Researcher: What surface of the target does the binder cover?

Modeller: A patch of short helical stretches and neighbouring loops on the molybdopterin synthase sulfur carrier subunit from Alphaproteobacteria. All structures and binding effects here come from computed models of the complex, not from measurements.

Researcher: The target sequence is: MPETTRTLHILYFAWLRERVGRSEEELDVPDRVRTVADLIEHLASRDVAHETAFQNRRTVRCAVNQEFAHPLTELQTGDEVAFFPPVTGG

The binder is a nanobody, which starts as: QVQLVESGGGLVQAGGSLRLSCAASGSTSSIDDVGWYRQAPGKERELVAAINLDSGETYYADSVKGRFTISRDNAKNTVYLQMNSLKPEDTAVYYCAALDYDVWKIYWGQGTQVTVSS

Which residues make up the patch?

Modeller: The target's helices supply A37, D38, I40, E41, R57 and R58, and its loops supply R34, T35 and H70 through E74. Numbering runs sequentially along each chain, without an antibody scheme. Every edit is to the binder, and each trial is built on and compared with the best design so far, the reference. That is initially the starting design, which has no reliable placement on the target.

Researcher: Trial 1 is A to H at position 50, in CDR2. What happens?

Modeller: It is predicted to weaken binding. A methyl group becomes a larger, polar ring, but neither design docks convincingly, so contacts cannot explain the result.

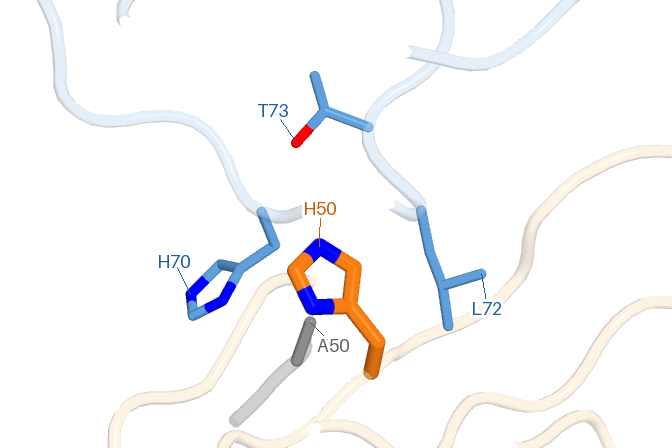
A to H at position 50 with target H70, L72 and T73, showing the old side chain in gray, the new in orange and target residues in blue. Throughout, dashed lines are the polar contacts of just the one model drawn; only those that persist from model to model count as bonds in the text.

Researcher: And trial 2, L to Y at position 99, in CDR3?

Modeller: Binding is predicted to weaken. An aromatic ring replaces a branched aliphatic chain, and the placement stays too uncertain to say why that hurts.

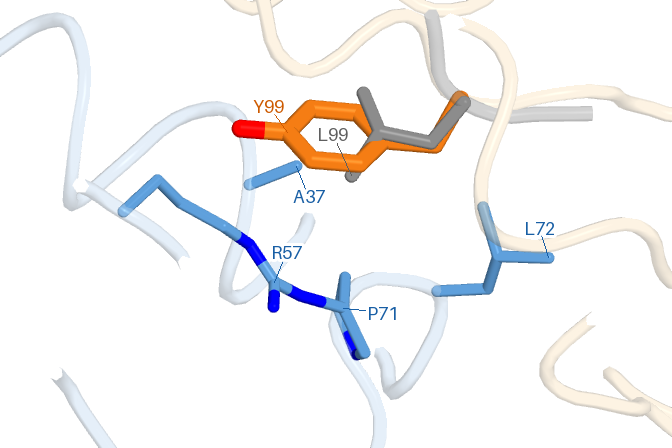
L to Y at position 99, with target A37, R57, P71 and L72.

Researcher: Trial 3 pairs G to D at position 35, in CDR1, with I to V at position 106, in CDR3.

Modeller: The pair is predicted to weaken binding. One edit adds a charge and the other trims a hydrophobic side chain, but there are no dependable contacts to interpret. The start remains the reference.

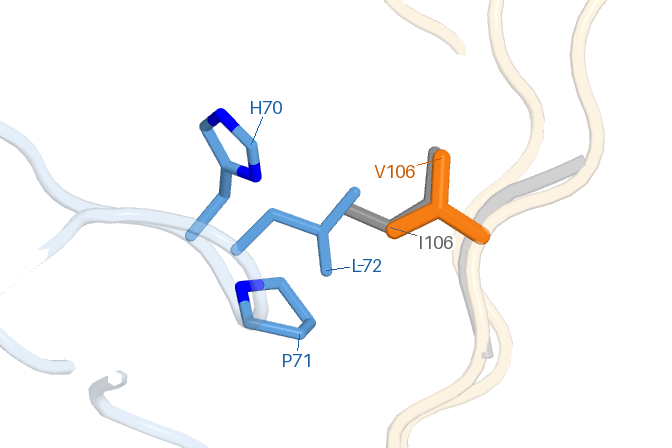
I to V at position 106, with the old binder laid onto the new pose beside target H70, P71 and L72.

Researcher: What about trial 4, D to S at position 33, in CDR1?

Modeller: That is predicted to strengthen binding, and it becomes the reference. The binder now takes a defined position, with its S33 just grazing target H70 and L72. A small, neutral side chain probably fits beside that ring and leucine more easily than a carboxylate, which is costly to strip of water.

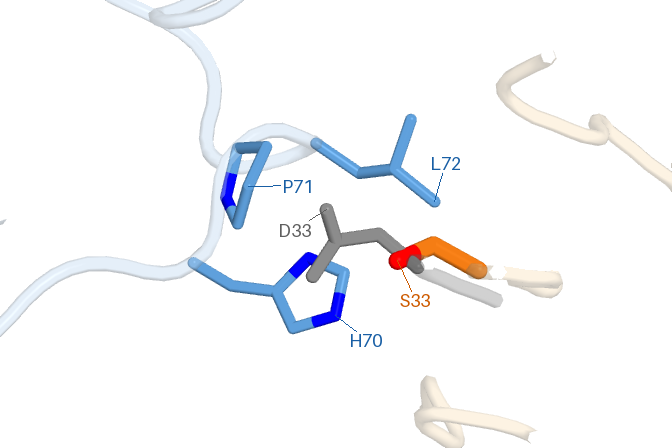
D to S at position 33, with target H70, P71 and L72.

Researcher: Trial 5 combines A to H at position 50 and D to E at position 54, both in CDR2.

Modeller: Together they are predicted to weaken binding greatly. In the reference, binder A50 rests against target H70, and binder D54 forms a salt bridge with target R58. With both enlarged, the placement becomes uncertain. Either crowding or a misplaced charge could be responsible.

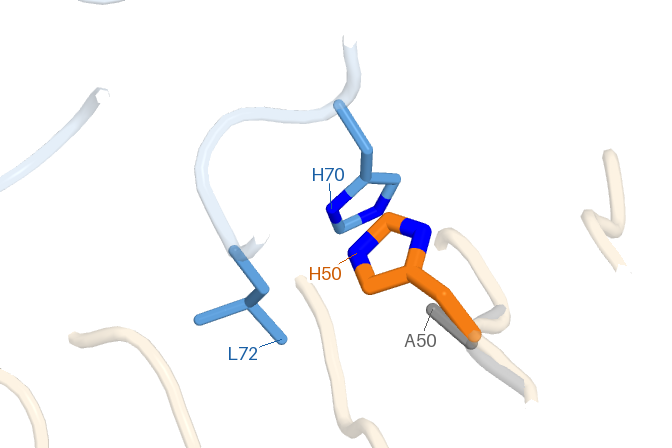
A to H at position 50, with the variant laid onto the earlier pose beside target H70 and L72.

Researcher: Trial 6 has S to D at position 33 and, in CDR2, S to D at position 55.

Modeller: These edits are predicted to weaken binding. Binder S33 lightly touches target H70 and L72, while binder S55 has no lasting partner. The variant loses its defined placement, consistent with aspartate being unfavorable at 33, though the second acid may contribute.

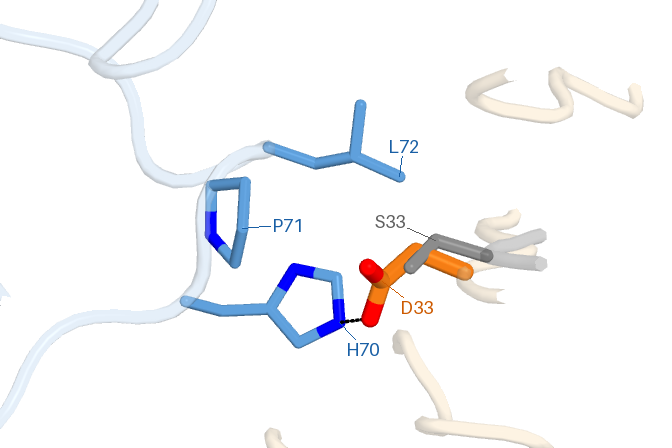
S to D at position 33, with target H70, P71 and L72.

Researcher: What does A to H at position 50 do alone, in trial 7?

Modeller: It is predicted to weaken binding sharply. Alanine sits against target H70, whereas histidine leaves no reliable docking, perhaps because this reference cannot accommodate the ring. This edit could therefore account for trial 5 without help from position 54.

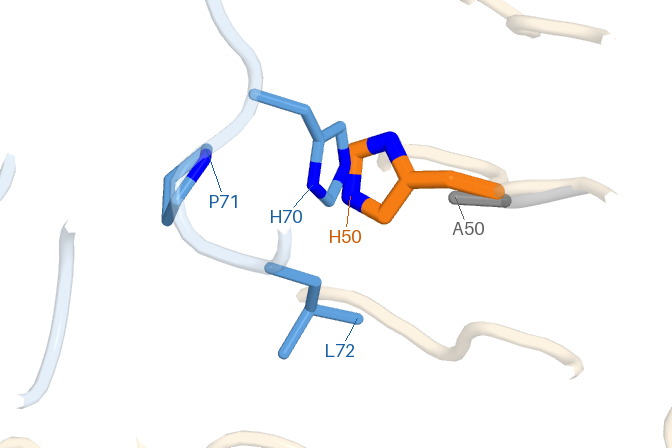
A to H at position 50, with the variant laid onto the earlier pose beside target H70, P71 and L72.

Researcher: Trial 8 is V to S at position 34, in CDR1.

Modeller: Serine there is predicted to weaken binding. The valine only brushes target L72, yet the placement becomes doubtful without it. So light a contact explains little, and the valine may instead support the binder's own fold.

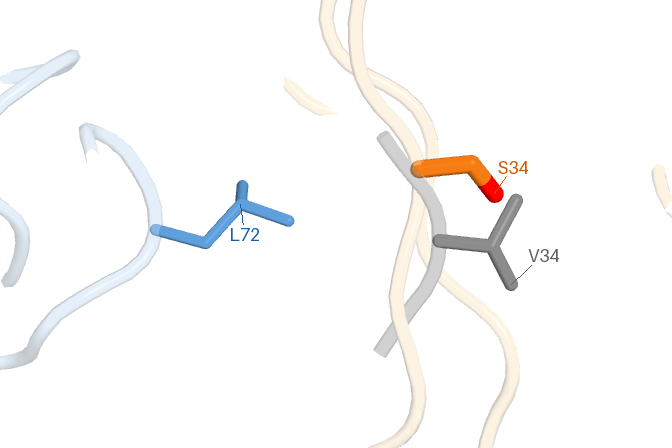
V to S at position 34, with target L72.

Researcher: Trial 9 joins V to S at position 34 with A to H at position 50.

Modeller: Binding is predicted to weaken greatly. The reference's contacts from these positions to target L72 and H70 give way to an unsettled complex. Each edit is unfavorable alone, and neither compensates for the other.

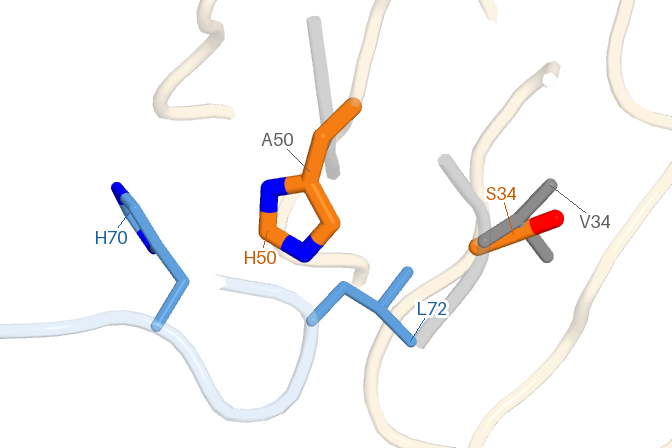
A to H at position 50 and V to S at position 34, with target H70 and L72.

Researcher: Trial 10 joins A to H at position 50 with V to P at position 103, in CDR3.

Modeller: This pair is predicted to strengthen binding greatly, and both edits join S33 in the reference. Binder H50 lies against target H70 and L72, where alanine reaches only H70. Binder S33 gains a hydrogen bond to target H70, and binder W104 gains contact with target P71, although binder L99 leaves target A37.

Position 103 has no steady target contact as either valine or proline, yet it is the only difference from trial 7. Proline restricts the backbone, so it may shape CDR3 in a way that lets the histidine fit. Its effect without the histidine is unknown.

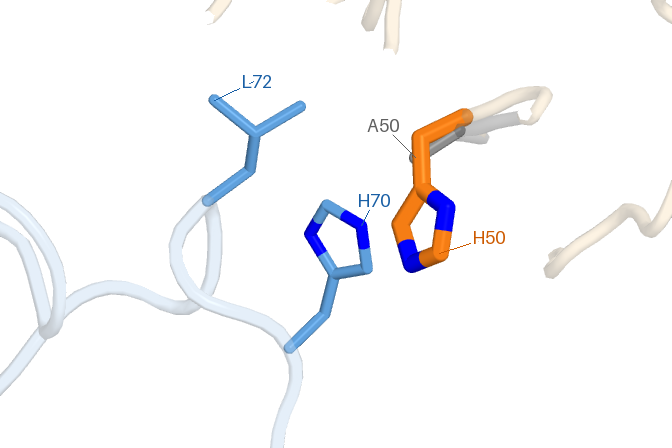
A to H at position 50, with target H70 and L72.

Researcher: Trial 11 makes D to N at position 32, in CDR1, and Y to L at position 101, in CDR3.

Modeller: The combination is predicted to weaken binding. Binder D32 has a salt bridge to target R58, whereas neutral N32 merely skims target H70. Leucine at 101 still leans on R58 as tyrosine does, but binder D54 and W104 lose their contacts with it. A looser hold on that arginine is the likely cause, though neither edit is isolated.

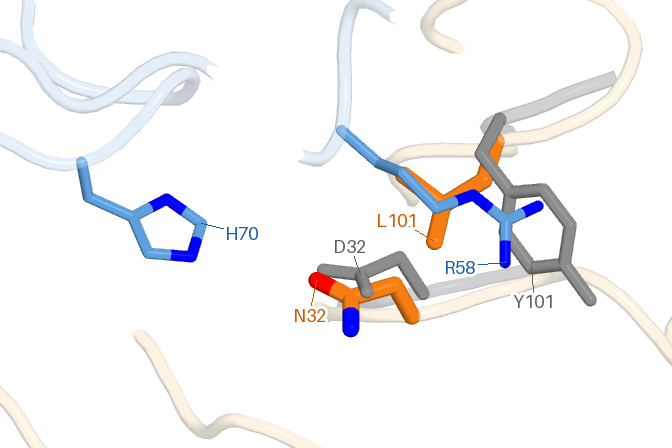
D to N at position 32 and Y to L at position 101, with target R58 and H70.

Researcher: How does D to Y at position 32 fare in trial 12?

Modeller: It is predicted to weaken binding severely. The charge that pairs with target R58 disappears, and so does any clear placement. This suggests the site prefers a small acid to a bulky, neutral ring.

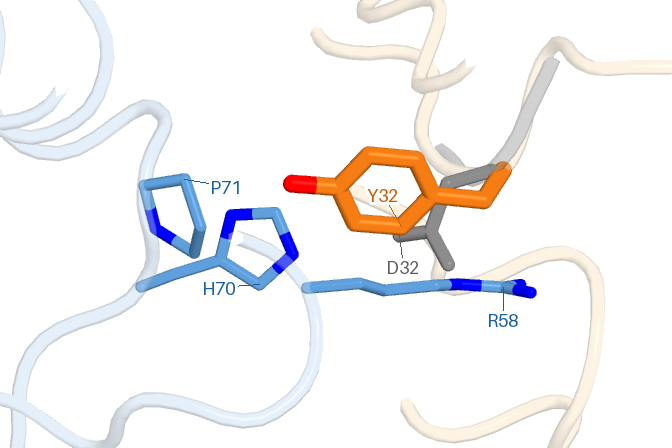
D to Y at position 32, with the variant laid onto the earlier pose beside target R58, H70 and P71.

Researcher: Trial 13 has D to Y at position 32 plus W to F at position 104, in CDR3.

Modeller: Binding is again predicted to weaken greatly. Binder W104 nestles among target A37, I40, R57, R58 and P71 and hydrogen-bonds to the A37 backbone. Phenylalanine is smaller and lacks the ring NH. The variant has no trustworthy placement, but the edit at 32 does that alone, so phenylalanine's own cost is unknown.

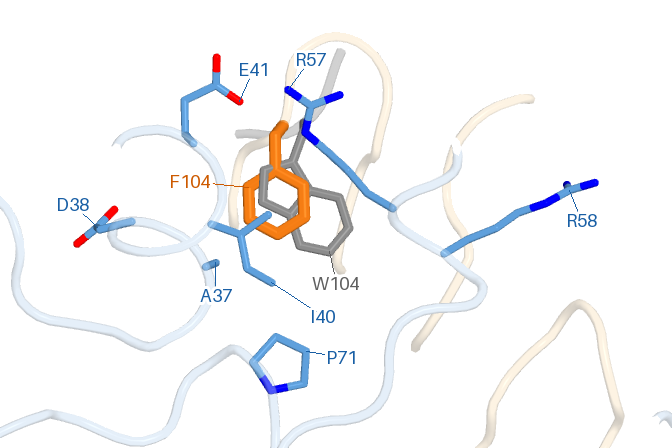
W to F at position 104, with target residues including A37, I40, R57, R58 and P71.

Researcher: In trial 14, D to L at position 32 comes with I to R at position 106.

Modeller: They are predicted to weaken binding by a wide margin, leaving the docking unresolved. Leucine cannot replace the salt bridge to target R58, and arginine brings a long, charged chain where isoleucine lies against target T35, A37 and L72. Both are plausible causes.

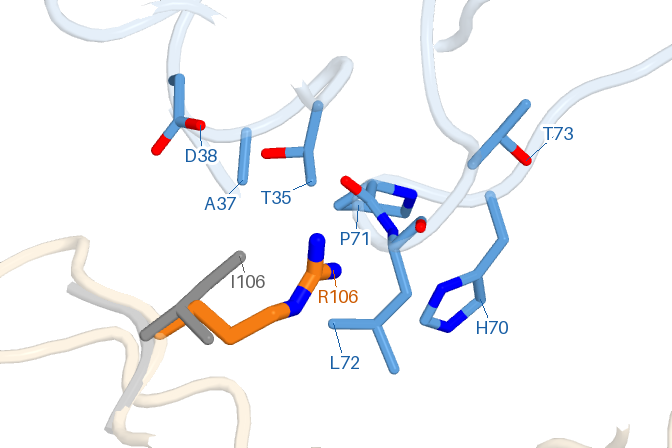
I to R at position 106, with the variant laid onto the earlier pose and target residues including T35, A37 and L72.

Researcher: Trial 15 is D to N at position 32 with L to T at position 99.

Modeller: This is predicted to weaken binding greatly, and no dependable placement remains. The edits remove the acid facing target R58 and shorten the side chain resting on target P71. Trial 11 keeps its placement with N32, which casts suspicion on threonine without isolating it.

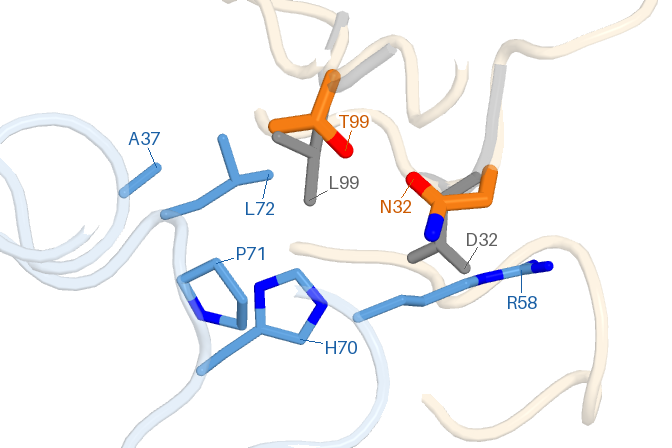
L to T at position 99 and D to N at position 32, with the variant laid onto the earlier pose and target residues including R58 and P71.

Researcher: And trial 16, I to N at position 106?

Modeller: Asparagine is predicted to weaken binding sharply. Isoleucine covers target T35, A37 and L72, and without it the binder has no clear position. An amide of similar size is probably too polar for this largely hydrophobic spot.

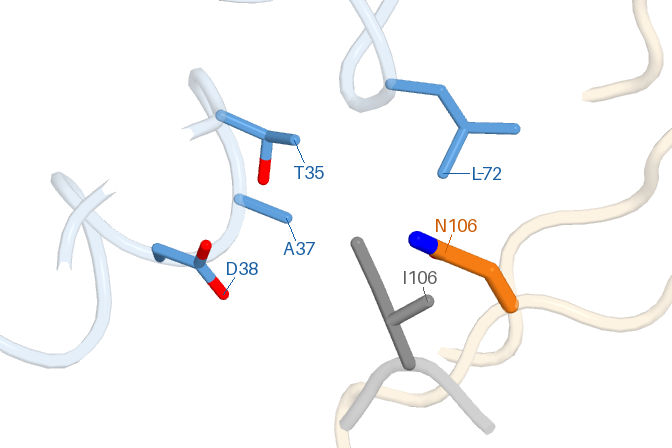
I to N at position 106, with target T35, A37, D38 and L72.

Researcher: Trial 17 is Y to D at position 101.

Modeller: The edit is predicted to weaken binding. Aspartate keeps tyrosine's packing against target R58 and adds a salt bridge and a backbone hydrogen bond to it. However, binder D32 and D54 both lose their bridges to that arginine. The new acid seems to compete with the existing ones, so a local gain costs more elsewhere.

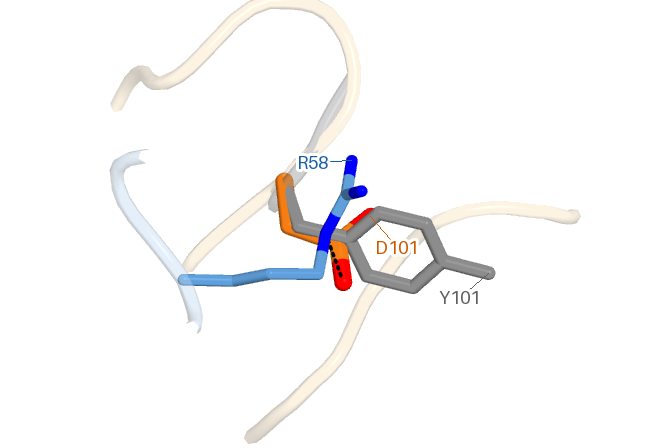
Y to D at position 101, with target R58.

Researcher: What follows from H to D at position 50, in trial 18?

Modeller: Binding is predicted to weaken greatly. The histidine fits against target H70 and L72, while aspartate leaves the placement uncertain. It probably offers too little packing surface and puts a charge beside the leucine.

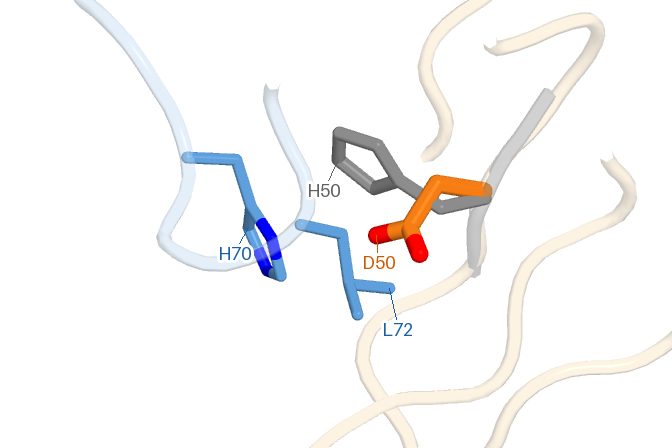
H to D at position 50, with the variant laid onto the earlier pose beside target H70 and L72.

Researcher: Trial 19 is L to I at position 99.

Modeller: It is predicted to weaken binding severely. Leucine meets target P71, but its isomer gives no reliable complex. Size and hydrophobicity hardly change, so shape is the likely issue: isoleucine branches next to the backbone, as threonine does.

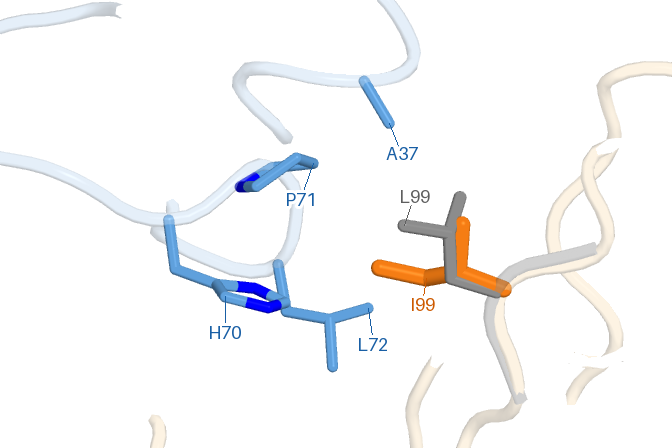
L to I at position 99, with the variant laid onto the earlier pose beside target A37, H70, P71 and L72.

Researcher: Which design is best overall?

Modeller: The one from trial 10, carrying D to S at position 33, A to H at position 50 and V to P at position 103. Together these are predicted to strengthen binding greatly over the start, with a confidently modelled interface.

Its sequence is: QVQLVESGGGLVQAGGSLRLSCAASGSTSSIDSVGWYRQAPGKERELVAHINLDSGETYYADSVKGRFTISRDNAKNTVYLQMNSLKPEDTAVYYCAALDYDPWKIYWGQGTQVTVSS

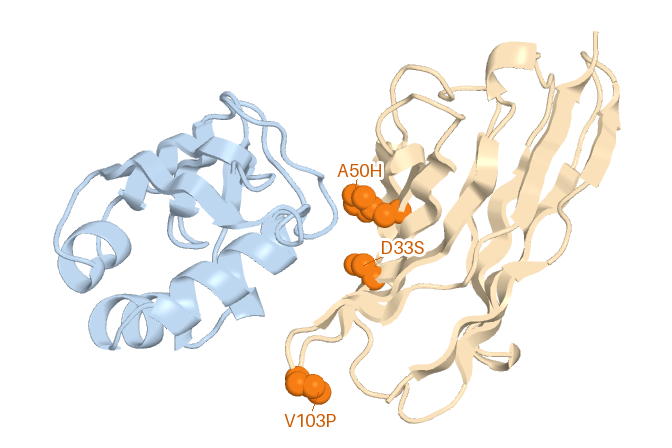
The whole final complex, with the target in pale blue, the binder in pale orange and side chains that differ from the start as orange spheres.

Researcher: What does this target want from a binder?

Modeller: The predictions favor a hydrophobic centre with polar partners around it. Binder W104 spans the target's helices and P71, L99 offers a leucine's shape to target P71, and I106 covers target T35, A37 and L72. Around target R58, they favor the binder's acids D32 and D54, with Y101 providing neutral packing. Near target H70, they favor a small hydrogen-bonding serine at 33, and histidine at 50 when proline accompanies it at 103.

The binder's framework also takes part, though no trial tests it. Y37 hydrogen-bonds to the backbone of target L72, and R45 forms a salt bridge with target E74 while lying close to the like-charged target R34.

The predictions disfavor losing the acid at 32, adding a competing acid at 101, placing aspartate at 33 or 50, putting polar side chains at 34 or 106, and changing the leucine at 99, even to isoleucine.